Interviewer: What stands out at this site on the LuxR C-terminal-related transcriptional regulator from Actinomycetes?

Designer: The target's only tryptophan, in a helix near its C-terminus, where both chains of our antibody Fv meet it. All structures and binding effects here are model predictions, not experimental findings.

Interviewer: The target sequence is: MTVTAARRPAQLIEPVQSSGPARSSGPALDASDLRILTMVADGHQIDVVAQRLNLSSRTVRRRTKAMCDRFGARAPIQVAVWAARHGLI

The starting Fv is: VH: EVKLVESGGGLVQPGGSRKLSCAASGFTFSDYNIAWVRQAPGKGPEWVAFITNVLGKKYYADTVTGRFTISRENAKNTLYLEMSSLRSEDTAMYYCAREGLTPDYVIELDYWGQGTSVTVSS VL: DVVMTQTPLSLPVSLGDQASISCRSSQSLVDSFGLTSFHWYLQKPGQSPKLLIYKTSERASGVPDRFSGSGSGTDFTLKISRVEAEDLGVYFCSQRHETPSTFGGGTKLEIK

Computed backbone of the complex, before any changes:
């Protein structure tokens, strides 16, 4: 698998594959990630996002950091704007 | 295996109505945005309507706005297109298509159904 | 909406020939992260479109290496180095840079 976008530095890999089984079966941004991004776009703080989505704050921080790392973004709002512009949220 | 199966097409007179269904299997339906795309004979595909997975936001092509309604039932893994005030230019094969986001962050229509034909003719 | 203009509309070839199909978009397809959501689909007779090339130049699973895509910004090209009978059908370019996805009008690859 070839990473060809400038903002995809450390994320690995194609048909074959990360050996993490749950990771290989879904989209790169799943419904939980998109819900987080929607609330980020609305200006909510991480603890509020966690409370409303019934997730731990640690989980929300981990997912938003992963998104930022994968996109080369400085803040989750940049990923949220990208997602909104492309009709993902 | 990802599978999308459209149904509900057929012959209809101008001004008539139809409801199309798309049954999805082989993936977590609620994780994906799903679109209706149509293709008139001899023409390229045309996006018709799109519904987001999270908020259920609905988007329509200008050519169908006010006449078509997209909806989804995540519990039934089913997408719908209600069409009214049909015109001859709505004659096409209607596909449902899944929007994928690849690991390298490219958005594509990665799986298409076989289509269901709608013919609007007097 | 982003307009996709595809040429030629029909491309008659002999088996073993090279084929080249062009697509132009009405605006740049490079997004704020440098990603280009430009794709090629092949529709064989009686079938729905199937992904052939994604992200300008990446072959979808199972697509032979005689297919290659190239281009940047607004100008894109699909090449087939040696046309085989199973390559016949209609080729469509598409974009998802902006919602909604839009498609070219198609290029019919057919044998002379």
């Amino acid at each position: 698998m070839t990473v060809t976008a400038a903002r995809r530095p450390a994320q690995l890999i194609e048909p074959v594959q990360s050996s993490g089984p749950a990771r290989s079966s879904g989209p790169a941004l799943d419904a939980s990630d998109l819900r987080i991004l929607t609330m980020v776009a609305d200006g909510h703080q991480i603890d509020v996002v966690a409370q409303r989505l019934n997730l731990s704050s640690r989980t929300v921080r981990r997912r938003t950091k992963a998104m930022c790392d994968r996109f080369g973004a400085r803040a989750p709002i940049q990923v949220a704007v990208w997602a909104a512009r492309h009709g993902l949220i | 295996e990802v599978k999308l199966v459209e149904s509900g097409g057929g012959l209809v007179q101008p001004g008539g109505s139809r409801k199309l269904s798309c049954a999805a299997s082989g993936f977590t339906f609620s994780d994906y945005n799903i679109a209706w795309v149509r293709q008139a004979p001899g023409k390229g595909p045309e996006w018709v309507a799109f519904i987001t997975n999270v908020l259920g936001k609905k988007y329509y092509a200008d050519t169908v706005t006010g006449r078509f309604t997209i909806s989804r039932e995540n519990a039934k893994n089913t997408l719908y297109l209600e069409m009214s005030s049909l015109r001859s230019e709505d004659t096409a094969m209607y596909y449902c298509a899944r929007e994928g986001l690849t690991p390298d962050y490219v958005i594509e229509l990665d799986y298409w159904g076989q289509g269901t034909s709608v013919t609007v003719s007097s | 909406d982003v307009v996709m203009t595809q040429t030629p509309l029909s491309l008659p070839v002999s088996l073993g020939d090279q084929a080249s199909i062009s697509c132009r978009s009405s605006q740049s397809l490079v997004d704020s992260f440098g990603l280009t959501s430009f794709h090629w689909y092949l529709q064989k007779p009686g079938q729905s479109p199937k992904l052939l090339i994604y992200k300008t130049s990446e072959r979808a699973s199972g697509v032979p290496d005689r297919f290659s895509g190239s281009g940047s910004g607004t100008d894109f090209t699909l090449k087939i180095s040696r046309v085989e009978a199973e390559d016949l059908g209609v080729y469509f370019c598409s974009q998802r840079h902006e919602t909604p996805s839009t498609f070219g009008g198609g290029t019919k690859l057919e044998i002379k």

How do I read the positions?

Designer: Numbering is sequential along each chain. Binder residues are marked heavy or light; the rest, like that tryptophan, W82, are the target's. Each variant is compared with the parent, the best design so far.

Interviewer: With heavy L101R and D104Y, is binding tightened or loosened?

Designer: Loosened, by the prediction. In CDR-H3, heavy L101 rests against target A28 and L29 and pairs backbones with A28, while heavy D104 makes no lasting contact. Arginine may suit that nonpolar patch poorly, but the variant has no reliable pose and either swap could be responsible.

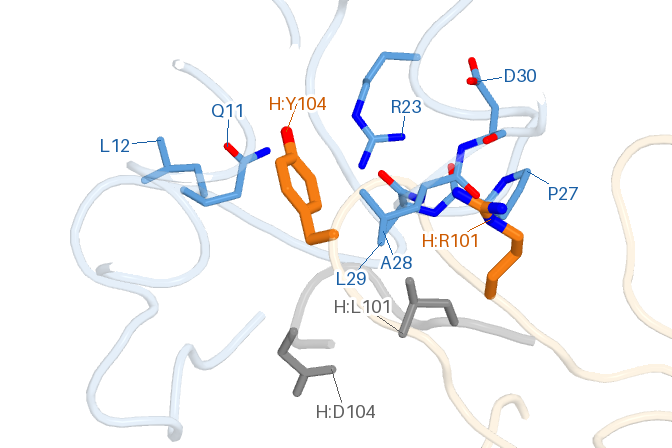
Heavy L101R and D104Y on the parent's pose near target A28 and L29, with old side chains gray, new ones orange and target residues blue. Dashes in these pictures mark polar contacts in a single prediction; the text goes by what most predictions agree on, which may be fewer bonds.

Interviewer: Are heavy L55P and light L35P a gain or a loss?

Designer: A predicted wash. Heavy L55 in CDR-H2 leans on target T38, and light L35 in CDR-L1 grazes W82. Neither proline keeps its contact, and the antibody sits differently. Those leucines seem dispensable, though the new pose may mask their loss.

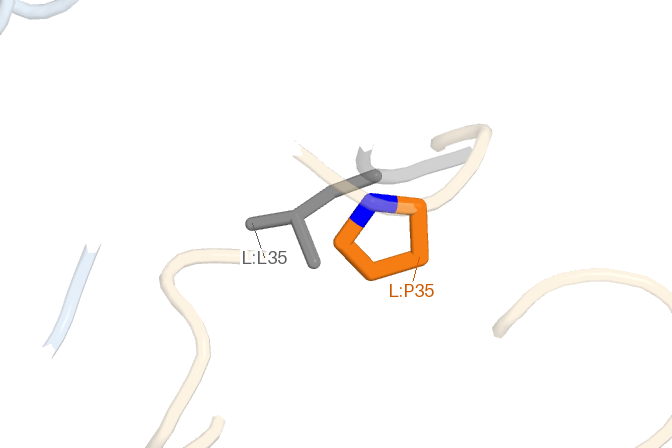
Light L35P, with the parent laid onto the new pose and no target residue near enough to draw.

Interviewer: Do heavy N33K and K57L reduce the hold on the target?

Designer: Yes, the modelled hold is reduced. Heavy N33 in CDR-H1 hydrogen-bonds to the backbone of target G87, and heavy K57 in CDR-H2 lies against I89. A long lysine might not fit where asparagine does, but without a dependable pose the cause stays open.

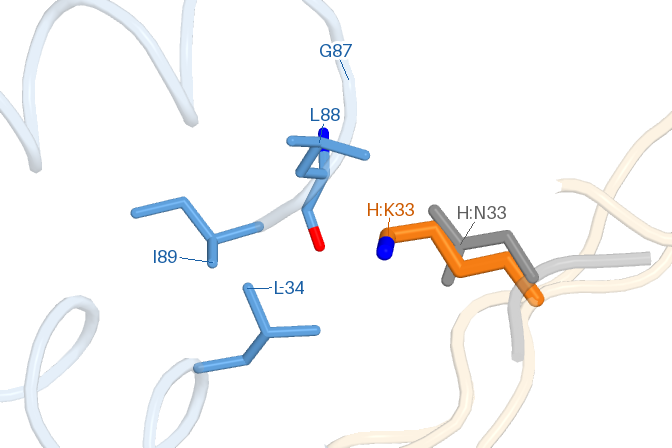
Heavy N33K on the parent's pose, near target L34, G87, L88 and I89.

Interviewer: How does light S32E fare against the parent?

Designer: About equally, in the model. This CDR-L1 serine only brushes target W82; glutamate forms a salt bridge with R85 as the pose shifts. An exposed charge pair may barely repay the cost of shedding water.

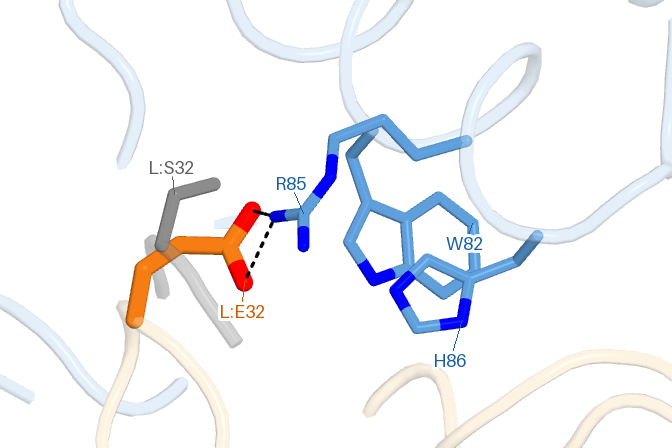
Light S32E with target W82, R85 and H86.

Interviewer: Which way does binding move with heavy Y105I and light D31E?

Designer: Neither way, as computed. Heavy Y105 in CDR-H3 contacts target A28, R70 and F71 and hydrogen-bonds to R70. In a shifted pose, isoleucine gives up that bond and A28 but adds W82. In CDR-L1, light D31's bond to W82 and packing against W82 and H86 give way to a glutamate bond with H86. Hydrophobic bulk may suffice at heavy 105, unless the swaps offset each other.

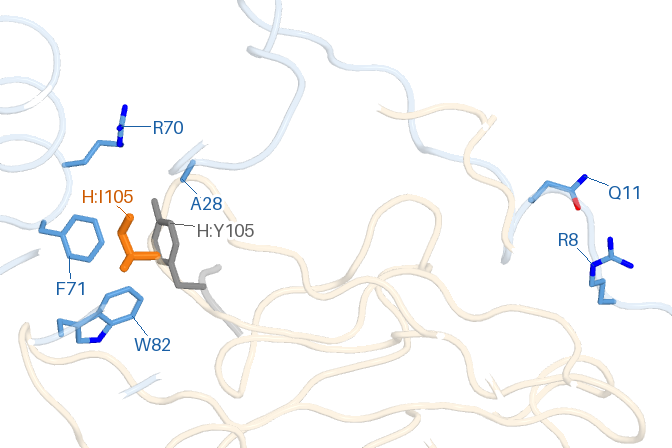
Heavy Y105I with target A28, R70, F71 and W82.

Interviewer: Do heavy Y32V and light F33S tighten or loosen binding?

Designer: They loosen it greatly, the model says. Heavy Y32 in CDR-H1 rests on target P27, and light F33 in CDR-L1 nestles among F71, A73, Q78 and W82. No credible pose emerges. Serine would probably leave that largely hydrophobic patch unfilled, but both rings go together, so I cannot divide the blame.

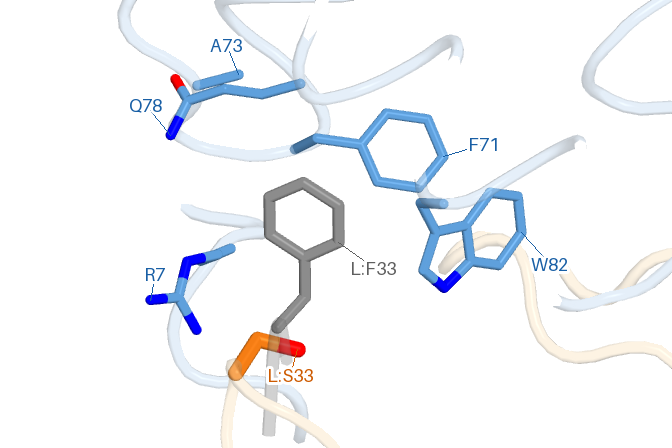
Light F33S on the parent's pose, near target F71, A73, Q78 and W82.

Interviewer: Light Y54T with E98G: gain or loss?

Designer: A predicted gain, so this becomes the parent. Light 54, in the framework, has no stable target contact before or after. Glycine at light 98 in CDR-L3 forfeits a salt bridge with target R85. The pose shifts and heavy Y32 picks up G26, but the contacts don't really explain the improvement.

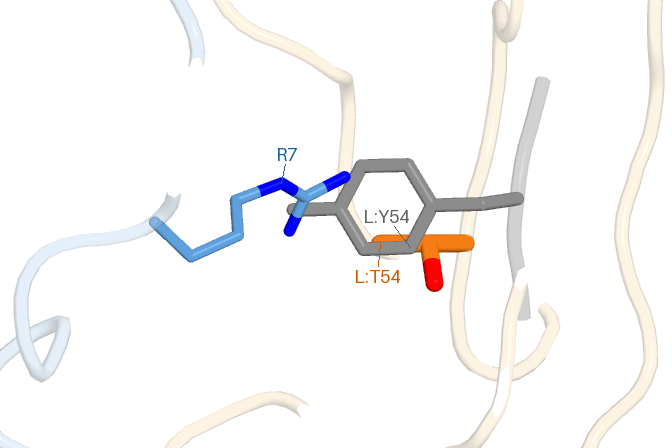
Light Y54T with target R7.

Interviewer: Is the hold reduced by heavy L101Q and light L35F?

Designer: No, the computed hold is about the same. Glutamine keeps packing against target L29 and bonds to its backbone, but loses leucine's backbone pairing and packing with A28. Phenylalanine at light 35 adds F71 to leucine's contact with W82. The pose shifts, and heavy D31 loses its bond to the A31 backbone. Gains and losses plausibly cancel.

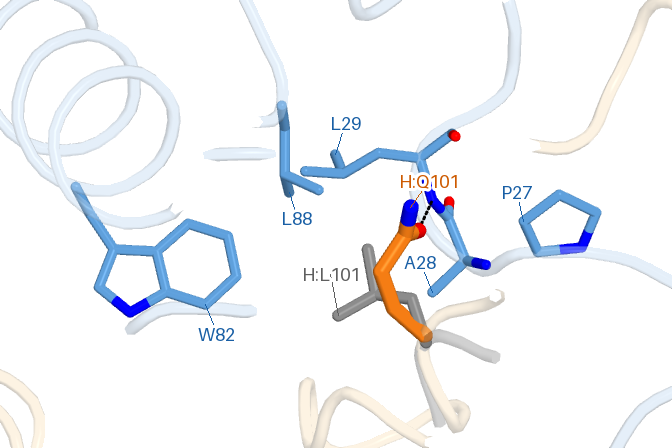
Heavy L101Q with target P27, A28, L29, W82 and L88.

Interviewer: How do light F33W and T99V compare with the parent?

Designer: Better, by prediction, and both carry forward. Tryptophan keeps target F71, A73 and Q78, trading W82 for R7. Valine in CDR-L3 settles against H86, where threonine only skimmed H86 and G87. As the pose shifts, heavy N33 bonds to the G87 backbone, heavy L101 reaches L88, and heavy Y105 leaves A28 and bonds to the M67 backbone. Light D31 loses H86. Added nonpolar surface may help, though neither swap can be credited alone.

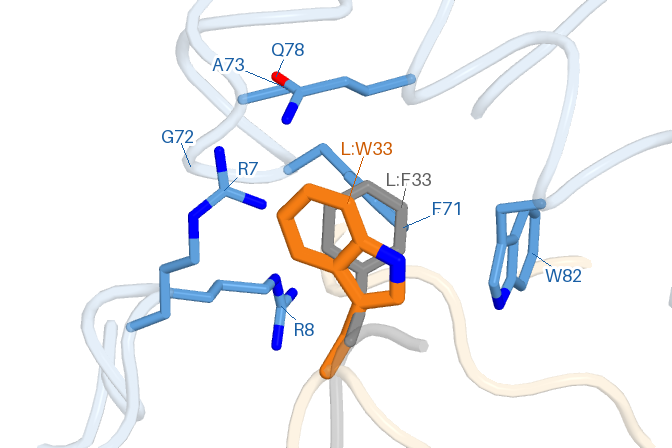
Light F33W with target R7, F71, A73, Q78 and W82.

Interviewer: In which direction do heavy T52N and V54I take binding?

Designer: The model shows no real change. Both sit in CDR-H2. Asparagine bonds to the backbone of target G87, which threonine hardly reaches, but heavy N33 loses its own bond there. Isoleucine covers the same A31, L34 and R35 as valine. Heavy L55 gains I89 while heavy L101 loses L88, so this looks like an even exchange.

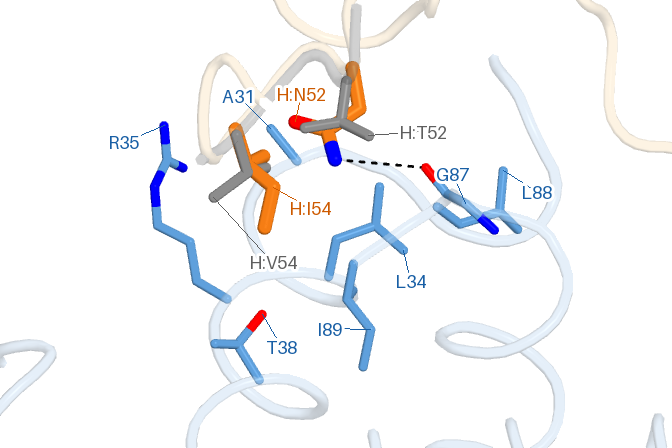
Heavy T52N and V54I with target A31, L34, R35 and G87.

Interviewer: With heavy P103S and Y105G, is binding tighter or looser?

Designer: Far looser, as predicted. In CDR-H3, heavy P103 only grazes target A28 and R70, but heavy Y105 now lies against L29, R70, F71 and W82. The variant finds no trustworthy pose. Removing the ring could leave a hollow, and both swaps could make the loop floppier.

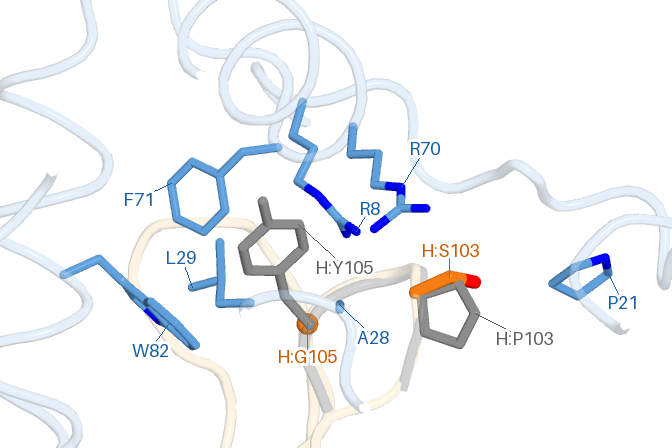
Heavy P103S and Y105G on the parent's pose, near target A28, L29, R70, F71 and W82.

Interviewer: Is heavy P103E with Y105G a gain or a loss?

Designer: A large predicted loss. In a shifted pose, glutamate forms a salt bridge with target R70 and light W33 gains W82, but glycine scarcely meets R7, F71 and W82. The charge pair apparently cannot replace the ring's packing.

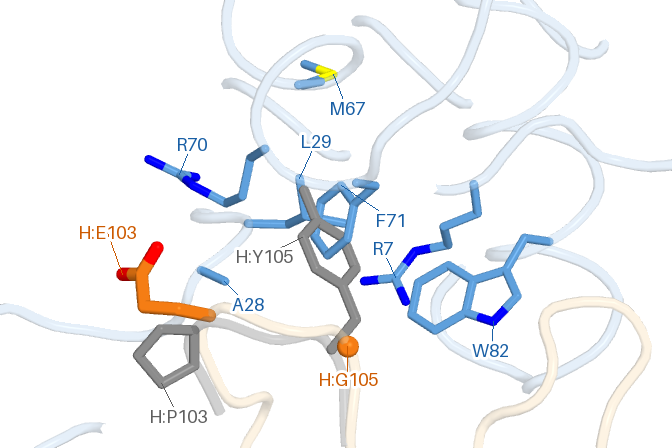
Heavy P103E and Y105G with target L29, R70, F71 and W82.

Interviewer: Do heavy F50L and I107V weaken the hold?

Designer: Yes, the modelled hold drops sharply. Heavy F50 in CDR-H2 presses on target G87, which leucine only brushes. Heavy I107 in CDR-H3 fits against W82, H86 and L88, while valine merely grazes L88. Light D31 regains H86, but light V99 loses it and heavy Y32 loses G26. Both swaps shrink a side chain, suggesting this region needs close filling.

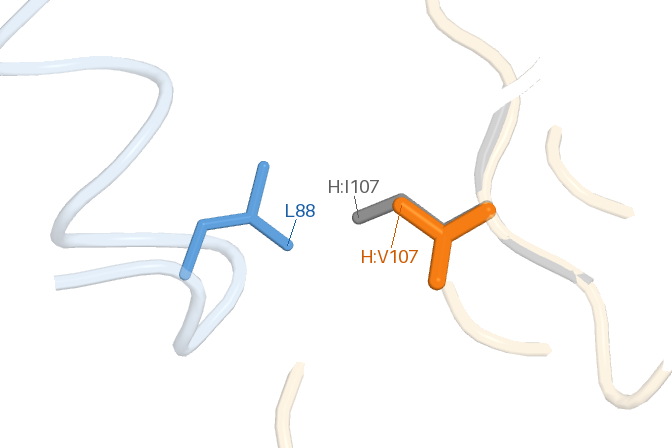
Heavy I107V near target L88, with the parent laid onto the new pose.

Interviewer: How does heavy Y105G fare alone?

Designer: Far worse, by prediction. Tyrosine's packing and its bond to the target M67 backbone dwindle to faint contact with F71 and W82. Light W33 picks up V79 and W82, while heavy V54 loses A31. This swap alone could account for both losses with the heavy P103 swaps.

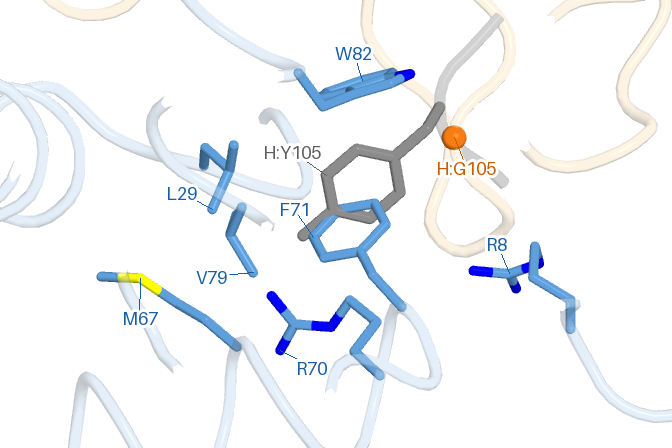
Heavy Y105G with target L29, M67, R70, F71 and W82.

Interviewer: Which way does binding go with heavy Y105F?

Designer: Upward, in the model, making this the parent. Phenylalanine drops the bond to target M67, keeps L29, R70, F71 and W82, and adds A28. Light D31 regains its bond and packing with H86, and light W33 gains W82. Heavy N33's bond to G87, heavy L101's contact with L88 and light H97's bond to H86 disappear. With isoleucine seemingly tolerated and glycine costly, I infer that this pocket wants hydrophobic bulk and has little use for the hydroxyl.

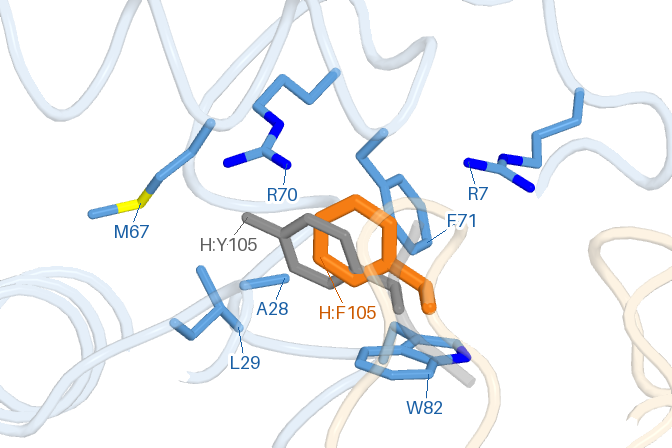
Heavy Y105F with target A28, L29, M67, R70, F71 and W82.

Interviewer: Which design is best overall?

Designer: The one carrying heavy Y105F and light F33W, Y54T, E98G and T99V. Its predicted binding is far better than the start's, with moderate confidence in the interface.

Its sequence is: VH: EVKLVESGGGLVQPGGSRKLSCAASGFTFSDYNIAWVRQAPGKGPEWVAFITNVLGKKYYADTVTGRFTISRENAKNTLYLEMSSLRSEDTAMYYCAREGLTPDFVIELDYWGQGTSVTVSS VL: DVVMTQTPLSLPVSLGDQASISCRSSQSLVDSWGLTSFHWYLQKPGQSPKLLITKTSERASGVPDRFSGSGSGTDFTLKISRVEAEDLGVYFCSQRHGVPSTFGGGTKLEIK

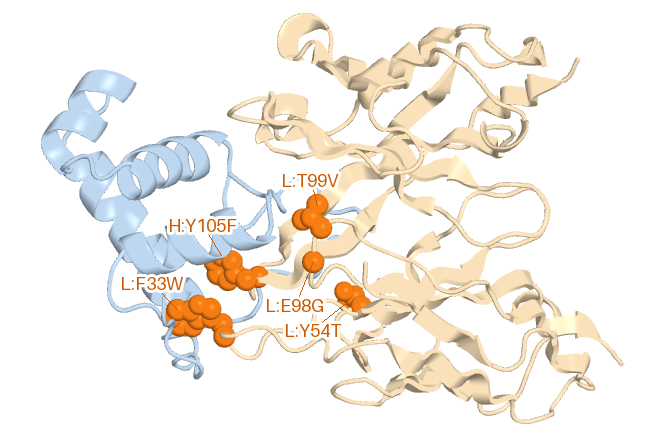
The final complex, with the target pale blue, the binder pale orange and side chains that differ from the start as orange spheres.

Interviewer: So what does this target want from a binder?

Designer: The predictions favor hydrophobic packing around target F71 and W82. The clearest case is phenylalanine at heavy 105. Paired swaps also support a large aromatic at light 33 against F71, A73 and Q78, and keeping heavy I107 against W82, H86 and L88, along with heavy F50.

Around that core, the best model has heavy Y32 on target P27, heavy L101 on A28 and L29, and heavy V54 on A31, L34 and R35. Hydrogen bonds run from heavy D31 to the A31 backbone, light D31 to W82 and H86, and light R96 to the H86 backbone.

The predictions argue against small side chains in the core, especially glycine at heavy 105, and tentatively against positive charge at heavy 33 or 101. Avoid sacrificing packing for salt bridges: adding one to target R85 brings no predicted gain, and one to R70 does not make up for a missing ring.